# Reshaping a nanobody against a putative HigA protein

The surface this nanobody covers runs across two helices near the target's N-terminus and onto a neighboring strand, mixing polar side chains with patches of hydrocarbon. The target is annotated as a putative killer suppression protein, HigA, from Alphaproteobacteria.

Target sequence: MLVSYATTKLLKLCTTQQKLVKAFGKPCAEEIEDRITTLMAMPTLGDIPIYPPERRHKLDGRRKGQWAVEAHGGVRICLVPANTPLPRCADGSVDLTLVTEVEIVFVGDYHGES

Starting nanobody: EVQLVESGGGLVQPGGSLRLSCAASGFSFLINVWAWFRQAPGKEREGVSGIIPAAGRTYYADSVKGRFTISSDNAKNTVYLQMNSLRPEDTAVYYCARSYIIGGRPFLFENADYWGKGTLVTVSS

This is the structural model for those sequences.
């Protein structure tokens, strides 16, 4: 898929090994790189596994409309579909099999956010 | 520390070929957008070609399509630009850069935040 970043800070963080390691430690930095590699390699968001290690899942609450993939130690990569217009099923839900572009909006330890 | 090191520039006759190399270190190589830019004397720097190794996608300016080929050796964290059928108007300093995609169009190389020092390519008889 085509992968973009919500901010230049996220872009630099995710694409520079030293910055990732400083922020998350080496094991987690390697997993974040691996997850982003998978996002880029797969044709659609629907092709990202819902099983380990990615455990792609839909978010709710304040992150409604976002999806996550998991990395080491509870760290998650949160993303939004970025196709214009957003592809939808007949019921109005986003059709993940047609999502070919995603934007990374957060990388971090997701706990207790309400 | 991050580093981009270009090599392979030189003097070549019209119709000749050169292969440029860019060794990248300190980056997450596979997930970056790597690009070649060039700047001829008295001209603005222009995008030539780009590659996203993880996506398997390549991009070319119209002026070089069919003559230049971008590729990568992912094990060596290295990007290549094979330049064939060279013309005098290809004379420029060629720069390797880390770029990113803006506005959904793959070849909008207006922004690069890391640049190599450049390698000179001269095409003359």
């Amino acid at each position: 898929m085509l992968v973009s970043y919500a901010t230049t800070k996220l872009l630099k963080l995710c694409t520079t090994q030293q910055k990732l390691v400083k922020a998350f430690g080496k094991p987690c930095a390697e997993e974040i790189e691996d997850r982003i590699t998978t996002l880029m390699a797969m044709p659609t968001l629907g092709d990202i596994p819902i099983y380990p290690p990615e455990r792609r899942h839909k978010l709710d609450g304040r992150r409604k409309g976002q999806w996550a993939v998991e990395a080491h130690g509870g760290v998650r990569i949160c993303l939004v579909p970025a196709n214009t217009p957003l592809p939808r099923c007949a019921d109005g839900s986003v059709d993940l099999t047609l999502v070919t572009e995603v934007e990374i909006v957060f990388v971090g330890d997701y706990h207790g956010e309400s | 520390e991050v580093q981009l090191v270009e090599s392979g520039g030189g003097l070549v006759q019209p119709g000749g070929s050169l292969r440029l190399s860019c060794a990248a270190s300190g980056f997450s190589f596979l997930i970056n957008v790597w690009a070649w830019f060039r700047q001829a004397p008295g001209k603005e720097r222009e995008g030539v070609s780009g590659i996203i190794p993880a996506a398997g996608r390549t991009y070319y300016a119209d002026s070089v399509k069919g003559r230049f080929t971008i590729s990568s050796d992912n094990a060596k964290n290295t990007v290549y630009l094979q330049m064939n059928s060279l013309r005098p108007e290809d004379t420029a300093v060629y720069y390797c850069a880390r770029s990113y995609i803006i506005g959904g169009r793959p070849f909008l190389f207006e922004n690069a935040d890391y640049w190599g020092k450049g390698t000179l390519v001269t095409v003359s008889s």

Every structure here is computed, and every outcome rests on a prediction model's rating of the interface, with nothing measured. Numbering is sequential along each chain, not an antibody scheme. Residues belong to the binder unless marked as the target's. Each variant is compared with the working design, the best one so far.

## N32->H and Y100->K

N32 in CDR1 rests on target T15 and hydrogen-bonds to its backbone, while Y100 in CDR3 lies against target L11. The calculation strongly disfavors swapping them, and finds no reliable pose. Histidine may miss the hydrogen bond, and a charged lysine may suit the leucine poorly.

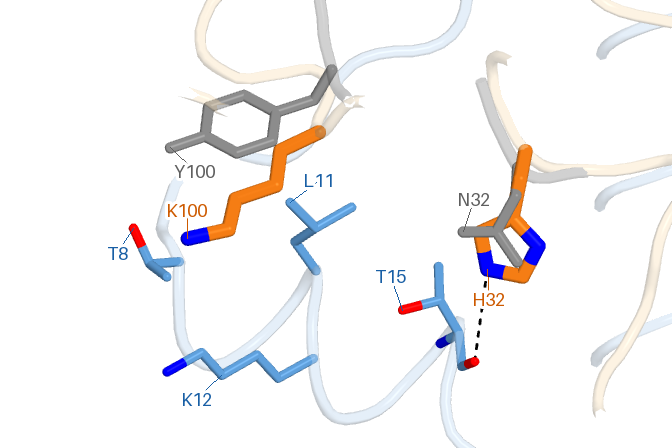
N32->H and Y100->K near target L11 and T15, with old side chains gray, new ones orange and target residues blue. Here and below, any dashes link polar atoms that lie close in one sampled model; the text goes by what most predictions agree on, which may be fewer bonds.

## I52->V and R98->L

I52 in CDR2 grazes target M40, and R98 in CDR3 hydrogen-bonds to target T15. This pair is a large predicted loss, leaving the binder's placement uncertain. Leucine's side chain cannot make hydrogen bonds, a plausible cause.

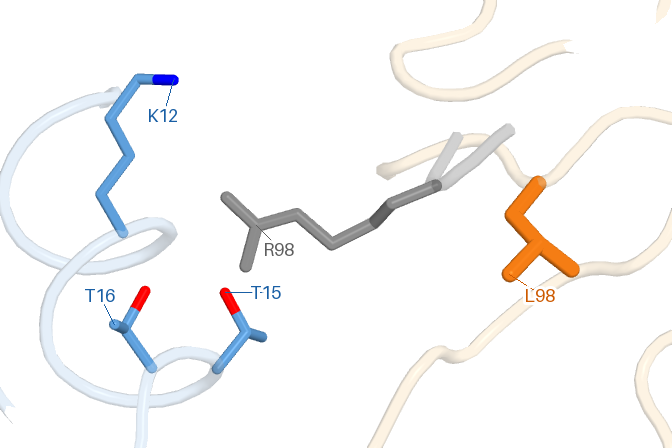
R98->L beside target K12, T15 and T16.

## S28->T and I102->V

S28 in CDR1 contacts target T15 and E33, hydrogen-bonding to both. I102 in CDR3 has no stable partner. The variant is superior by the score and becomes the working design.

T28 keeps the backbone pairing with target T15, adds hydrogen bonds to the backbone of target C14 and T15, and reaches target Q17. Its bond to target E33 goes, as does I31's contact with target T15. V102 still has no partner, so threonine, with its extra methyl group, is the likelier contributor.

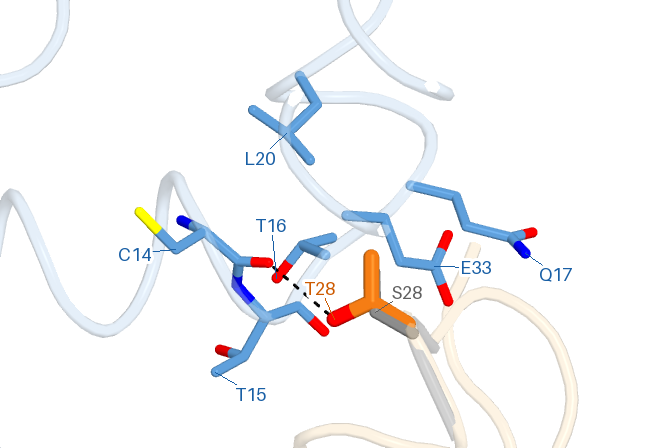
S28->T among target C14, T15, Q17 and E33.

## F27->Y and F29->D

In CDR1, F27's backbone hydrogen-bonds to target Q17, and F29 brushes target E33. By the model, this variant is far less likely to bind, and no dependable pose emerges. Aspartate could repel the nearby glutamate, or the loop may need its phenylalanines to hold its shape.

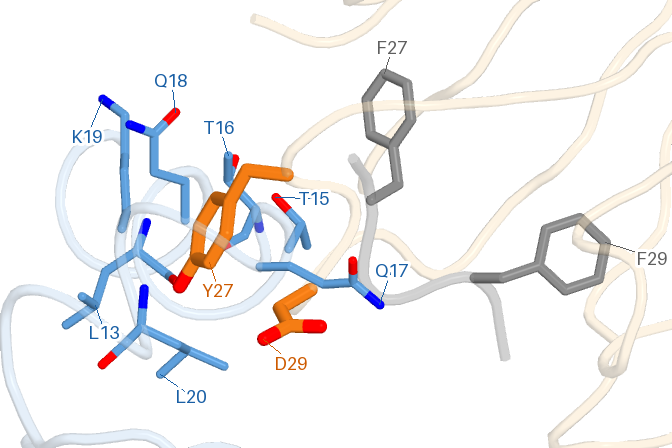
F27->Y and F29->D near target T16 and Q17, with the variant laid onto the earlier design's pose.

## N32->S and A55->K

N32 bonds to the backbone of target T15, and A55 in CDR2 sits against target M40. These swaps are predicted to weaken binding sharply. S32 loses the hydrogen bond, perhaps for lack of reach, and K55 only skims target M1, L2 and M40.

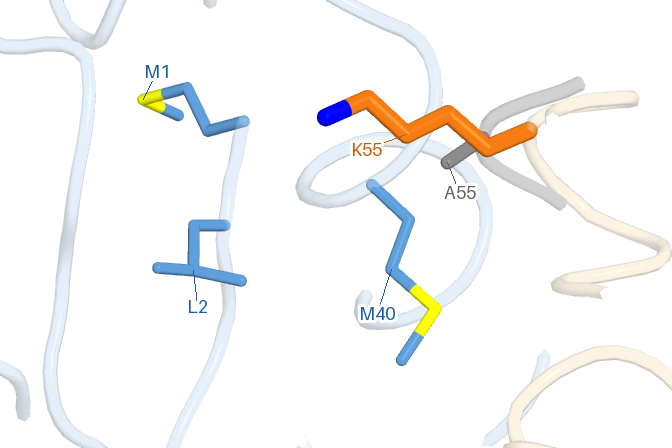
A55->K near target M1, L2 and M40.

## Y100->M and G104->R

Y100 leans on target L11, while G104 in CDR3 makes only glancing contact with target L2, S4 and E101. The calculation favors the pair, and both are carried forward.

M100 touches target T8 as well as L11, and R104's backbone hydrogen-bonds to target E103. Between them, I101 pairs backbones with target Y5, V102 meets target T7, and G103 bonds to target S4. CDR3 seems to settle along the target's strand, though either swap could be responsible.

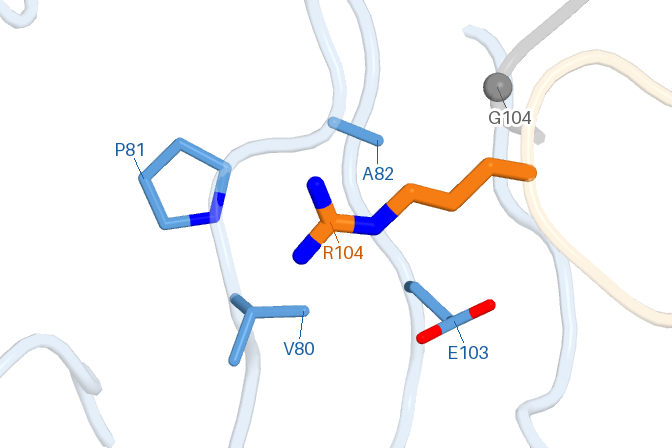
G104->R near target A82 and E103, with the old binder laid onto the new pose.

## A55->F and I101->V

A55 contacts target M40, and I101 lies on target Y5 and pairs with its backbone. The result is far inferior by the score. F55 still reaches target M40, but V101 loses the pairing, and A54, R104 and P106 each lose a contact. Valine may be too small to seat CDR3, and phenylalanine may displace CDR2.

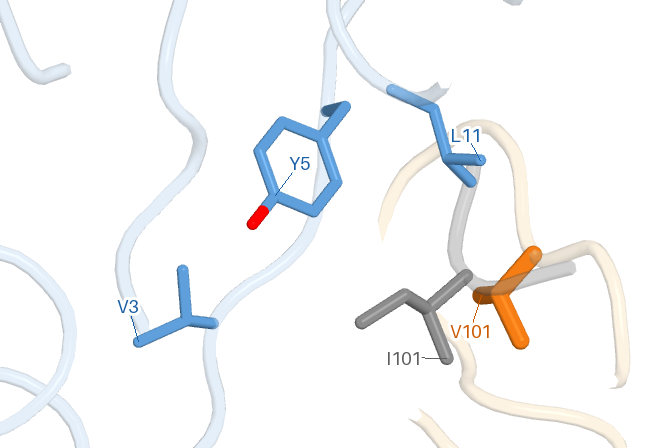
I101->V beside target V3, Y5 and L11.

## N32->Q and A54->V

N32 bonds to target T15, and A54 in CDR2 nestles against target T37 and M40. Enlarging both brings a large predicted loss. The new residues keep those contacts, and only A55's contact with target M40 disappears. Crowding is possible, but the contacts hardly explain so large a drop.

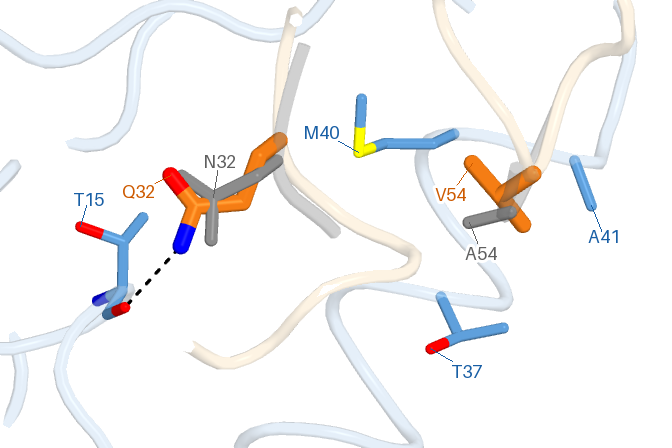
N32->Q and A54->V against target T15, T37 and M40.

## M100->Y and V102->I

M100 spans target T8 and L11, and V102 spans target T7 and L11. Restoring the starting residues is disfavored by the calculation. Each holds on to target L11 alone, G103 loses its backbone pairing with target Y5, and R104 and P106 lose contacts too. The bulkier pair probably keeps the loop from lying close to the strand.

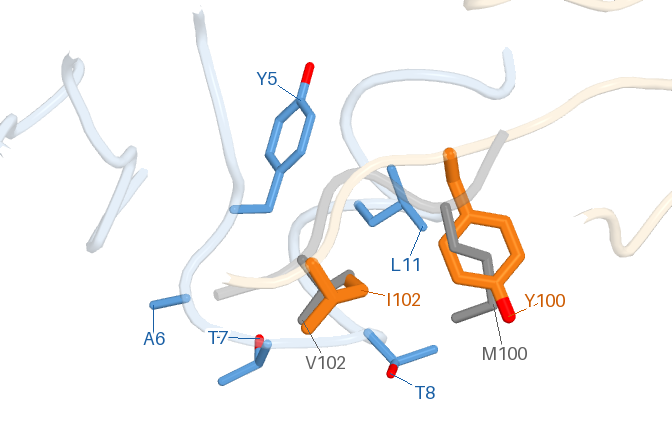
M100->Y and V102->I near target T7, T8 and L11.

## G26->E and A55->E

G26 in CDR1 pairs backbones with target Q17, and A55 rests on target M40. With two glutamates, the model rates binding as much less likely.

E26 still bonds to target Q17, and R98 and R104 gain hydrogen bonds. However, E55 makes only faint contacts, and both I101 and G103 unpair from target Y5. The new bonds apparently cannot make up for the lost strand pairing.

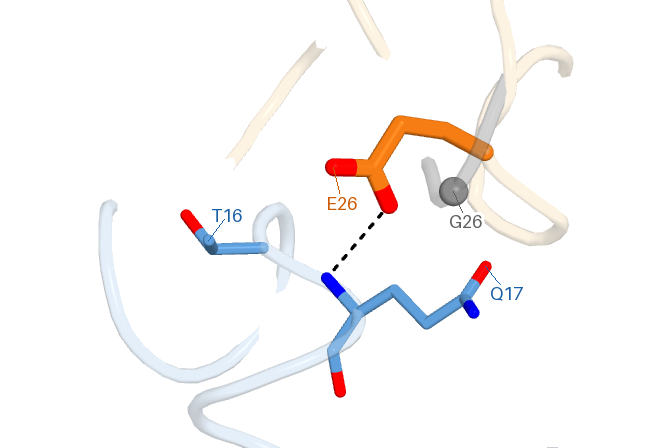
G26->E near target T16 and Q17, with the old binder laid onto the new pose.

## F27->L and V102->L

F27 lightly touches target T15, T16 and Q17, while V102 contacts target T7 and L11. The leucines are predicted to weaken binding. L27 gains contact with target T16 and a backbone bond to target Q17, but L102 trades target T7 for T8, and I101 unpairs from target Y5. A longer side chain at 102 may shift the loop.

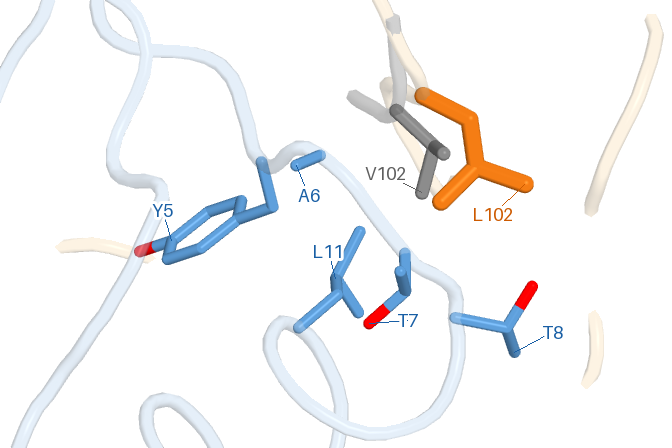
V102->L beside target Y5, T7, T8 and L11.

## T28->S and N32->F

T28 hydrogen-bonds to the backbone of target C14 and T15, and N32 to that of target T15. This combination is heavily disfavored by the calculation. S28 keeps only a bond to target E33, F32 touches target T15 without bonding, and G26 unpairs from target Q17. New packing elsewhere seems a poor substitute for CDR1's hydrogen bonds.

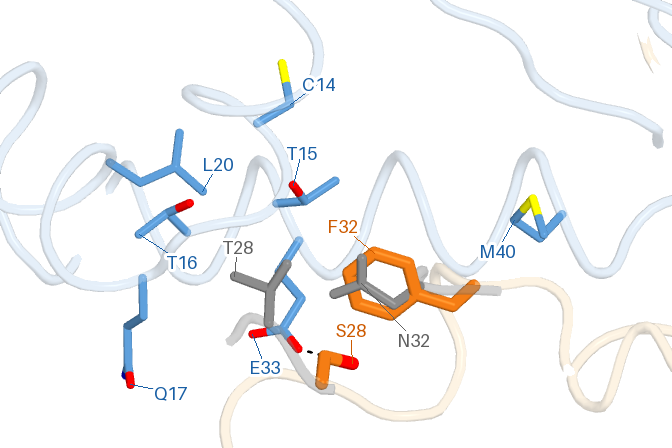
T28->S and N32->F near target C14, T15 and E33.

## F27->T and A55->W

F27 skims target T15 to Q17, and A55 lies against target M40. The predicted loss is large, and the model cannot place the binder with confidence. Tryptophan may not fit where alanine sat, and threonine may give CDR1 too little support.

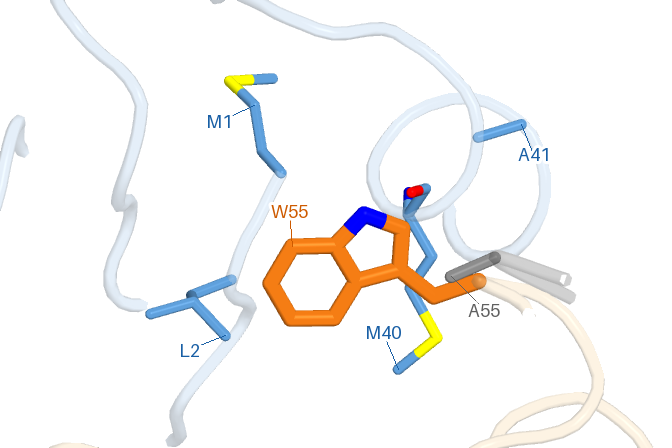
A55->W near target M1, L2, M40 and A41.

## T28->K and A54->N

T28 grips the backbone of target C14 and T15, while A54 contacts target T37 and M40. By the score, the variant is much inferior. K28 forms a salt bridge with target E33 but gives up the backbone bonds, N54 moves to target A41, and A55 leaves target M40. The charge pair seems not to cover those losses.

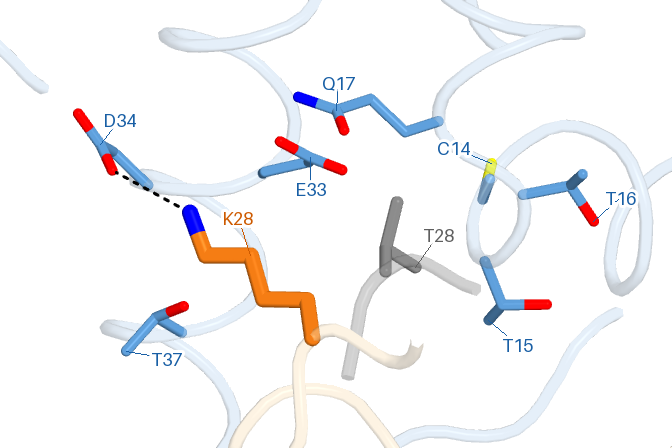
T28->K near target T15, E33 and D34.

## I101->F and P106->T

I101 contacts target Y5 and pairs with its backbone, and P106 in CDR3 rests on target S4. These swaps are predicted to strengthen binding, and both join the working design.

F101 keeps the pairing and now lies across target L2 and S4, while T106 only grazes them. The broad ring probably covers the strand better, although removing proline could also relax the loop.

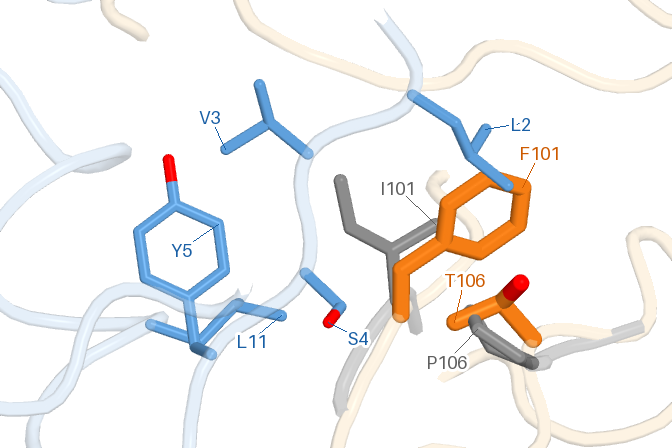
I101->F and P106->T along target L2, S4 and Y5.

## F27->V and I52->F

F27 has slight contact with target T15 and Q17, and I52 with target L2 and M40. The model makes this variant far less likely to bind. F52 reaches target L2, but G26 and T28 lose hydrogen bonds to the target's backbone. F27 may brace CDR1 from within, which would fit the other swaps there.

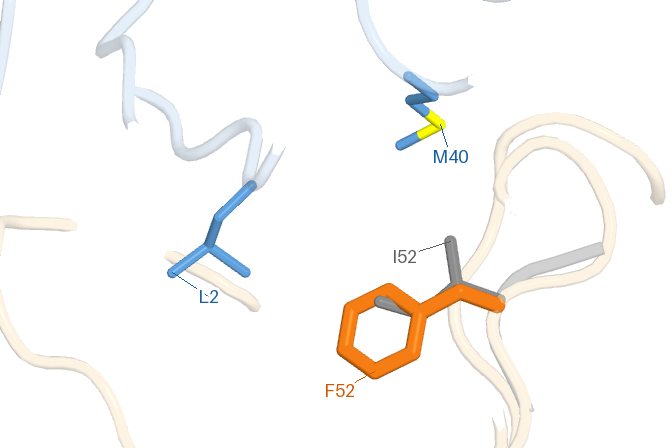
I52->F near target L2 and M40.

## S99->I and F107->N

Neither of these CDR3 residues has a lasting contact with the target. The score is essentially unchanged, so the working design stays. The replacements find no partners either. D113 loses its salt bridge to target K12, which suggests that this bridge contributes little.

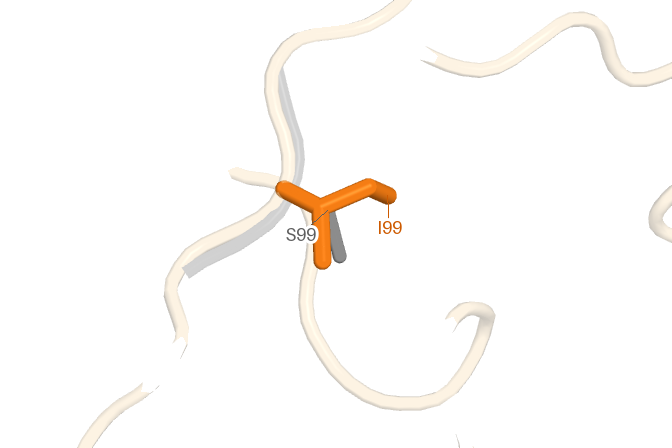
S99->I, with no target residue close enough to draw.

## F101->I and T106->S

F101 covers target L2 and S4, both of which T106 brushes. The swaps give a predicted loss. I101 keeps the backbone pairing and target S4 but loses target L2, and S106 makes no stable contact. This supports the aromatic ring's value without isolating it.

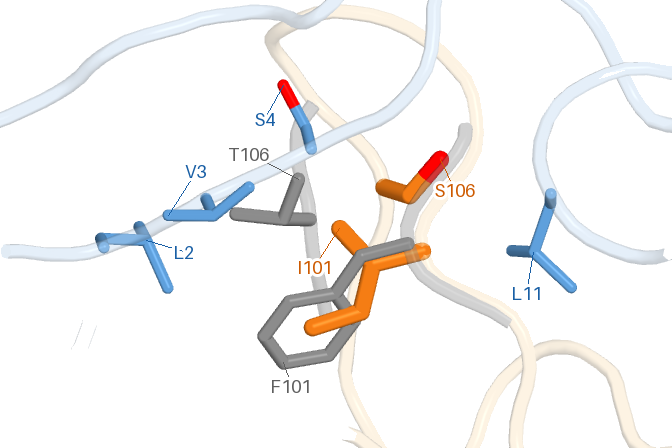
F101->I and T106->S near target L2 and S4.

## L30->V and I31->V

In CDR1, L30 skims target E33, T37 and M40, while I31 presses on target I36, T37 and M40. The calculation disfavors trimming them. Both valines keep the same partners, so the contacts give no clear reason, though shorter side chains may fill the space less well.

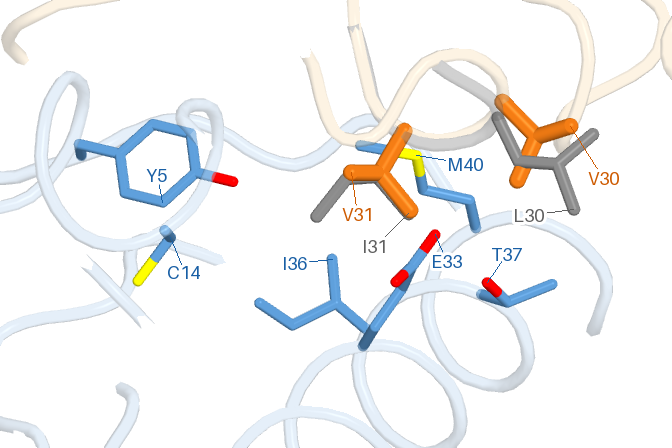
L30->V and I31->V against target E33, I36, T37 and M40.

## What this target wants

The best design carries S28->T, Y100->M, I101->F, I102->V, G104->R and P106->T. It is far superior to the start by the score, with a confidently predicted interface.

Final nanobody: EVQLVESGGGLVQPGGSLRLSCAASGFTFLINVWAWFRQAPGKEREGVSGIIPAAGRTYYADSVKGRFTISSDNAKNTVYLQMNSLRPEDTAVYYCARSMFVGRRTFLFENADYWGKGTLVTVSS

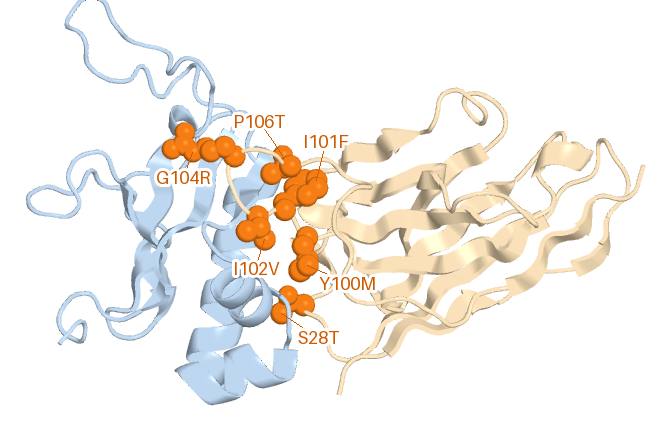
The final complex, with the target pale blue, the binder pale orange and changed side chains as orange spheres.

Around target C14 to Q17, the predictions favor hydrogen bonding: G26 through its backbone, and threonine at 28, asparagine at 32 and arginine at 98 through their side chains. F27 seems worth keeping despite its light contact. Against target I36, T37 and M40, they favor isoleucine at 31 and small alanines at 54 and 55.

In CDR3, they favor a loop that lies along the target's strand, with F101 and G103 pairing backbones with target Y5. That goes with a flexible methionine at 100 on target L11, an aromatic ring at 101 over target L2 and S4, a compact valine at 102, and R104 against target A82.

Because swaps came in pairs, these individual preferences remain inferences. The predictions argue against bulk or charge at 55, larger residues at 54 and 102, replacing F27 or N32, and trading hydrogen bonds to the target's backbone for a salt bridge or extra packing.